Biochemist: The target is adenylate kinase from Candidatus Amesbacteria, possibly one domain of it. Where is our nanobody modelled to sit?

Target: MTYLVGGTPRAGKTALKKLLLGKYGIPGFCTDYLRDALGHEAPKFGIKKGMSDIEKSEILWPFFKGILNQRIKYYKDDLLVEGTNFLPRYLSEYKEKNDIKMVFLGYADLDPEEKLKQIRNNPGAEGEWTSDMSDSELRDLVDEFIKISKYYESECAKYGIKYFDTSKNFEDVIKQAADYLTGK

Starting nanobody: QVQLQESGGGLVQAGGSLRLSCAASGNLDRLLEMGWYRQAPGKEREFVAGIDRPGYTFYADSVKGRFTISRDNAKNTVYLQMNSLKPEDTAVYYCAVELLLTPGSFDIYTYWGQGTQVTVSS

Structural biologist: On a mostly helical surface mixing charged and hydrophobic side chains. All structures and binding effects here are computed, not measured. Numbering runs sequentially along each chain, without an antibody scheme.

Biochemist: Taking the starting nanobody as our reference, what about proline 54 to glutamine in CDR2 with leucine 100 to lysine in CDR3?

Structural biologist: The predicted effect is strongly negative. In the reference, Pro54 rests against target Glu58 and Leu100 against target Glu55. The variant cannot be placed reliably, so its contacts offer no explanation.

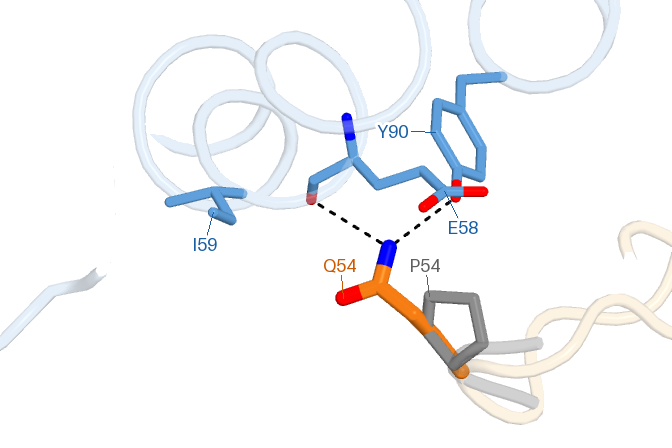
Proline 54 to glutamine near target Glu58, Ile59 and Tyr90, with the old side chain gray, the new orange and target residues blue. Only one of the repeated predictions is pictured each time, with dashes for its possible hydrogen bonds; the text goes by what most predictions agree on, which may be fewer bonds.

Biochemist: And serine 105 to glycine with phenylalanine 106 to asparagine, in CDR3?

Structural biologist: That is expected to help, and becomes the reference. Gly105 gives up a hydrogen bond to target Glu144. Asn106 loses much of the ring's packing, but keeps contact with target Ile148 and a backbone bond to Glu144, adding a side-chain bond there. An amide may suit this partly polar spot.

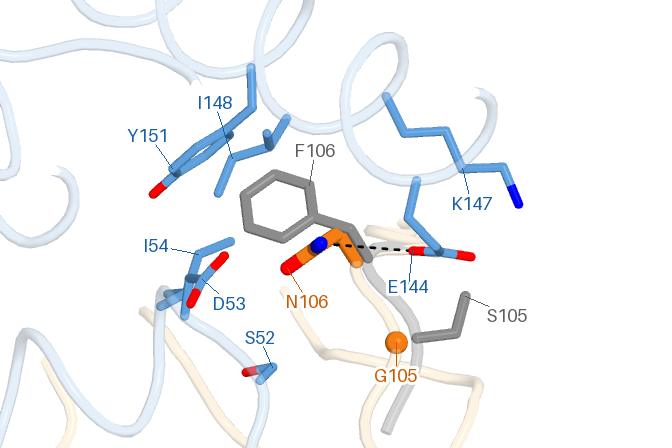
Serine 105 to glycine and phenylalanine 106 to asparagine, near target Ile54, Glu144 and Ile148.

Biochemist: What of glutamate 98 to glutamine and isoleucine 108 to valine, also in CDR3?

Structural biologist: The predicted effect is positive, and both carry forward. Gln98 removes a negative charge beside target Glu155, plausibly easing repulsion. The smaller Val108 leaves target Ile54 but stays against Tyr151, while binder Asn106 gains hydrogen bonds to the target backbone at Asp53 and Ile54.

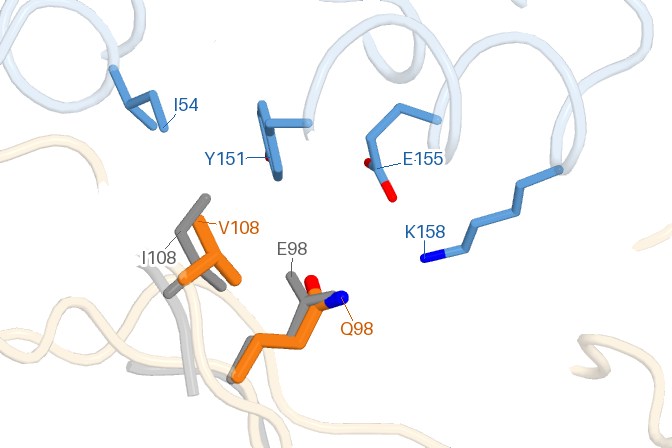
Glutamate 98 to glutamine and isoleucine 108 to valine, near target Ile54, Tyr151 and Glu155.

Biochemist: Leucine 99 to methionine with threonine 102 to arginine, in the same loop?

Structural biologist: The predicted effect is about neutral, so the reference stays. Neither original residue touches the target steadily, nor does Met99. Arg102 forms a salt bridge with target Glu144 but approaches Lys147, so attraction and repulsion may cancel.

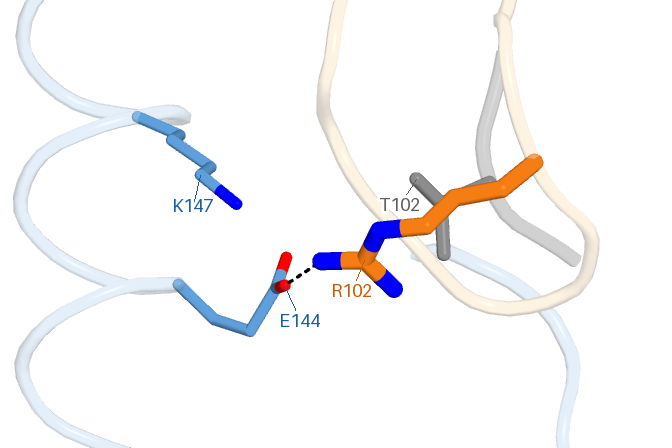
Threonine 102 to arginine, near target Glu144 and Lys147.

Biochemist: How about arginine 30 to tyrosine in CDR1 and glycine 104 to tyrosine in CDR3?

Structural biologist: They are expected to hurt. Arg30's salt bridge to target Glu55 disappears, and Tyr104 only grazes target Gly50 and Ser52. Binder Asn106 also loses its contacts with target Ile54, perhaps because the added bulk shifts the loop.

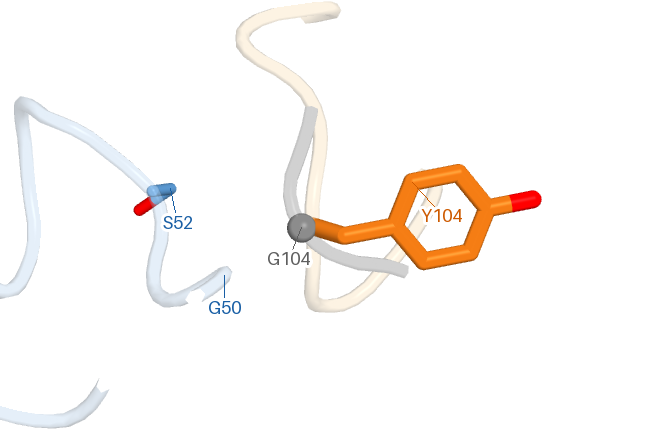
Glycine 104 to tyrosine, near target Gly50 and Ser52.

Biochemist: And arginine 30 to isoleucine with phenylalanine 58 to tyrosine in CDR2?

Structural biologist: This variant is expected to hurt badly. Isoleucine cannot make the salt bridge to target Glu55, and tyrosine adds a hydroxyl where Phe58 lies against target Arg89, Tyr90 and Tyr159. Either could matter, but no dependable placement emerges.

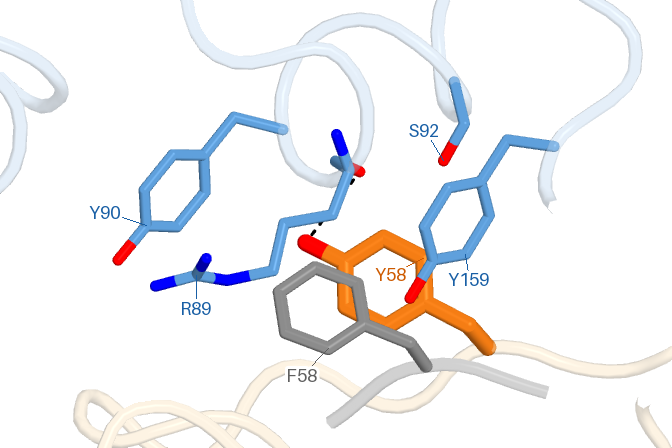
Phenylalanine 58 to tyrosine, near target Arg89, Tyr90 and Tyr159.

Biochemist: Glutamine 98 to leucine with asparagine 106 to methionine?

Structural biologist: A large negative effect is predicted. Leu98 loses faint contacts with target Glu155 and Lys158. Met106 packs broadly but lacks asparagine's side-chain hydrogen bonds to target Asp53, Ile54 and Glu144, suggesting that packing cannot replace them.

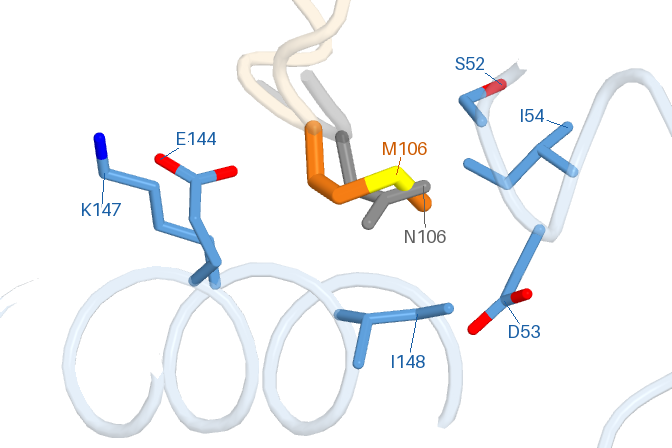
Asparagine 106 to methionine, near target Asp53, Ile54 and Glu144.

Biochemist: What about glutamate 33 to methionine in CDR1 with leucine 100 to glycine?

Structural biologist: The predicted effect is strongly negative. Methionine cannot keep Glu33's salt bridge to target Lys158, and glycine has no side chain to lay against target Glu55. The complex is too uncertain to show which loss matters.

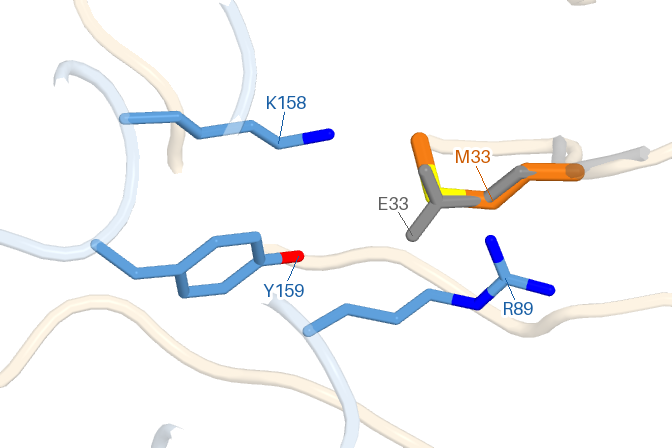
Glutamate 33 to methionine, overlaid on the reference pose, near target Arg89, Lys158 and Tyr159.

Biochemist: And proline 54 to alanine with leucine 99 to methionine?

Structural biologist: These are expected to help, giving a new reference. Ala54 gives up proline's contact with target Glu58, and neither new residue touches the target steadily. Binder Gln98 gains a hydrogen bond to target Glu155, so the benefit may be indirect.

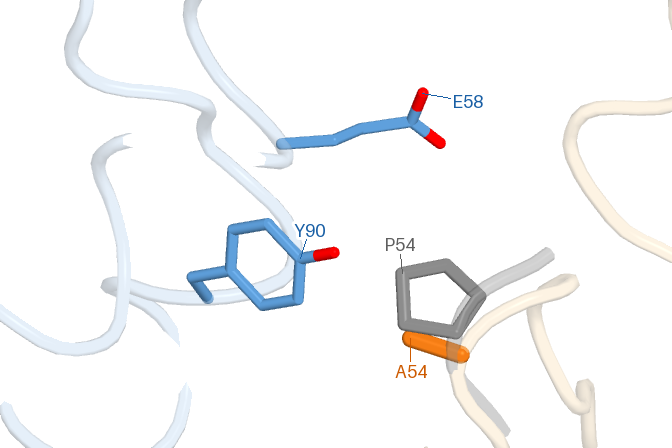
Proline 54 to alanine, near target Glu58 and Tyr90.

Biochemist: Threonine 102 to arginine with aspartate 107 to isoleucine, in CDR3?

Structural biologist: The pair is expected to hurt. Arg102 again pairs with target Glu144, but Ile107 only lies against target Lys147, where aspartate also made a salt bridge. That loss, and the loss of binder Arg30's bridge to target Glu55, may outweigh the gain.

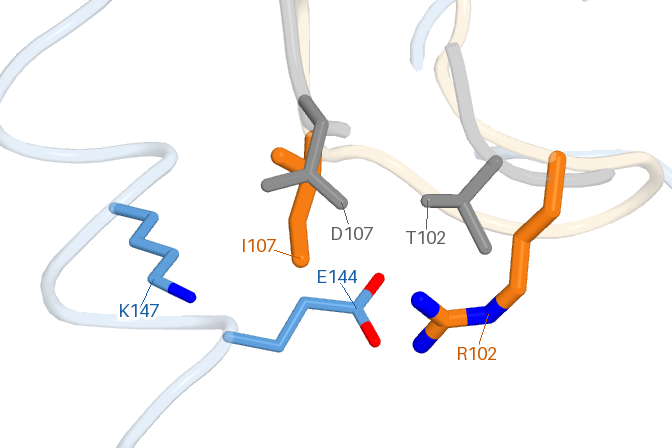
Threonine 102 to arginine and aspartate 107 to isoleucine, near target Glu144 and Lys147.

Biochemist: What of alanine 54 back to proline, with tyrosine 109 to glutamate in CDR3?

Structural biologist: Little change is predicted, and the reference stays. Pro54 regains contact with target Glu58, while position 109 has no steady contact either way. Binder Asn106 loses a hydrogen bond and Asp107 its salt bridge, possibly offsetting the restored packing.

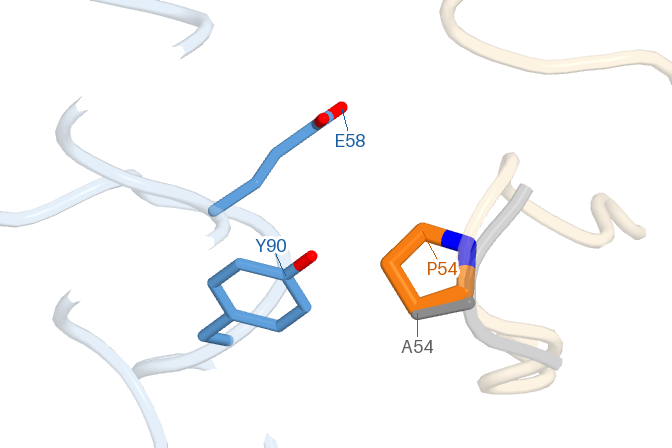
Alanine 54 to proline, near target Glu58 and Tyr90.

Biochemist: Glutamine 98 to methionine with glycine 105 to serine?

Structural biologist: The predicted effect is roughly neutral, so neither is kept. Met98 loses the hydrogen bond to target Glu155, and binder Asp107 loses its salt bridge. Ser105 may compensate by bonding to target Glu144 and Lys147.

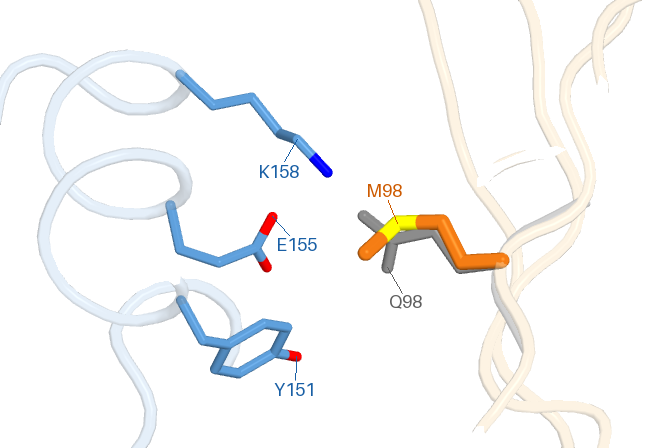
Glutamine 98 to methionine, near target Tyr151, Glu155 and Lys158.

Biochemist: And asparagine 106 to tyrosine with aspartate 107 to arginine?

Structural biologist: These are expected to hurt greatly. The variant has no trustworthy pose, so any reason is tentative: a bulky ring replaces a small hydrogen-bonding amide, and a positive charge replaces the acidic partner of target Lys147.

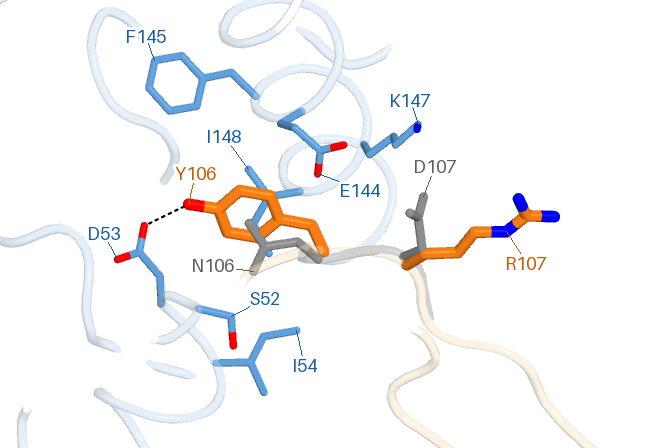
Asparagine 106 to tyrosine and aspartate 107 to arginine, near target Asp53, Glu144 and Lys147.

Biochemist: How about glutamine 98 to leucine with aspartate 107 to threonine?

Structural biologist: A negative effect is predicted. Leu98 cannot hydrogen-bond to target Glu155, and Thr107 trades the salt bridge with target Lys147 for a hydrogen bond. Both losses may contribute.

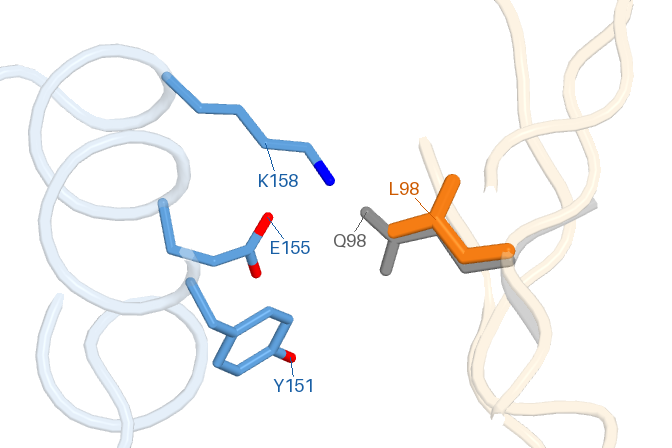
Glutamine 98 to leucine, near target Tyr151, Glu155 and Lys158.

Biochemist: Glycine 105 to serine and asparagine 106 to phenylalanine, restoring the starting pair?

Structural biologist: The predicted effect is strongly negative. Ser105 bonds to target Glu144 and Phe106 packs widely, reaching target Tyr151, but asparagine's side-chain bonds vanish, as does binder Gln98's bond to target Glu155. Since serine also appears in a neutral variant, phenylalanine is the likelier cause.

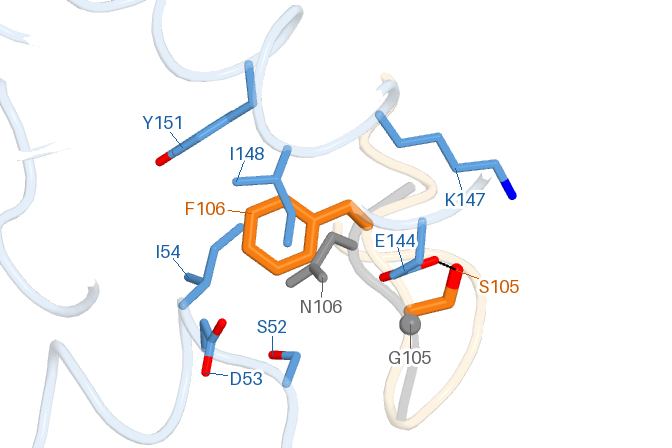
Glycine 105 to serine and asparagine 106 to phenylalanine, near target Ile54, Glu144 and Tyr151.

Biochemist: What about leucine 100 to isoleucine with asparagine 106 to threonine?

Structural biologist: That is expected to hurt. Ile100 still rests on target Glu55, though binder Arg30 loses its bridge there. Thr106 bonds to target Glu144 but misses the backbone of Asp53 and Ile54, perhaps being too short to span the gap.

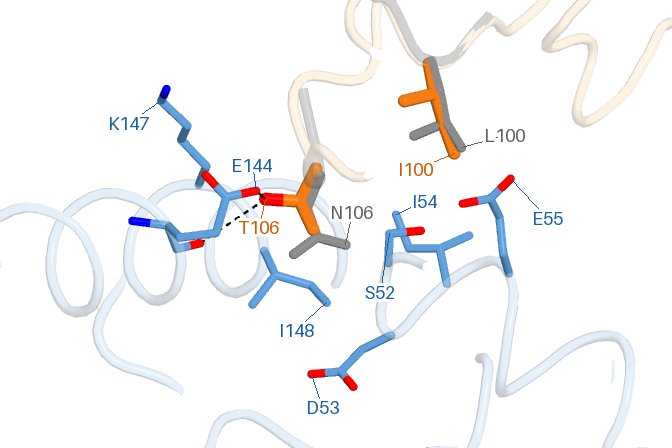
Leucine 100 to isoleucine and asparagine 106 to threonine, near target Asp53, Glu55 and Glu144.

Biochemist: And tyrosine 56 to phenylalanine in CDR2 with glycine 104 to alanine?

Structural biologist: The predicted effect is negative. Phe56 keeps the packing against target Trp61 and Tyr90. Ala104 meets target Gly50 more closely, and binder Asn106 loses its bond to the target's Ile54 backbone, hinting that even a methyl disturbs this loop.

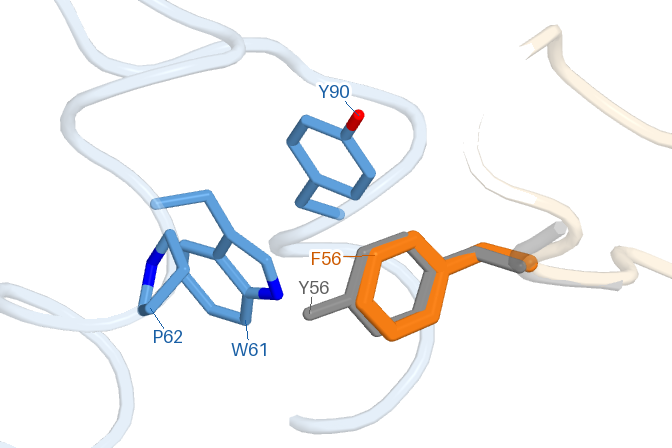
Tyrosine 56 to phenylalanine, near target Trp61, Pro62 and Tyr90.

Biochemist: Which design comes out best?

Structural biologist: The reference carrying Ala54, Gln98, Met99, Gly105, Asn106 and Val108, whose predicted effect relative to the start is strongly positive.

Its sequence: QVQLQESGGGLVQAGGSLRLSCAASGNLDRLLEMGWYRQAPGKEREFVAGIDRAGYTFYADSVKGRFTISRDNAKNTVYLQMNSLKPEDTAVYYCAVQMLLTPGGNDVYTYWGQGTQVTVSS

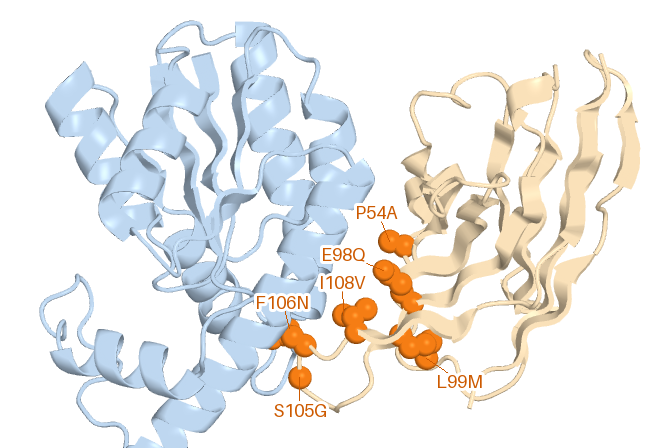
The final complex, with the target pale blue, the binder pale orange and side chains differing from the start as orange spheres.

Biochemist: So what does this target want from a binder?

Structural biologist: The predictions favor a CDR3 with asparagine at 106, linking target Asp53 and Ile54 to Glu144, an acid at 107 facing target Lys147, and a neutral amide at 98 beside target Glu155. They retain binder Arg30 and Arg53 against the target's Glu55 and Glu58 patch, and binder Glu33, Asp52 and Asp61 against target Lys158, Arg89 and Lys95, respectively. Packing comes from the binder's aromatic Phe47, Tyr56 and Phe58 and aliphatic Leu32, Leu100 and Val108.

They disfavor large hydrophobic residues at 106, side chains at 104, lysine or glycine at 100, and losing the charge at 30, 33 or 107. Because mutations come in pairs and several contact positions are never varied, each single-position preference remains an inference.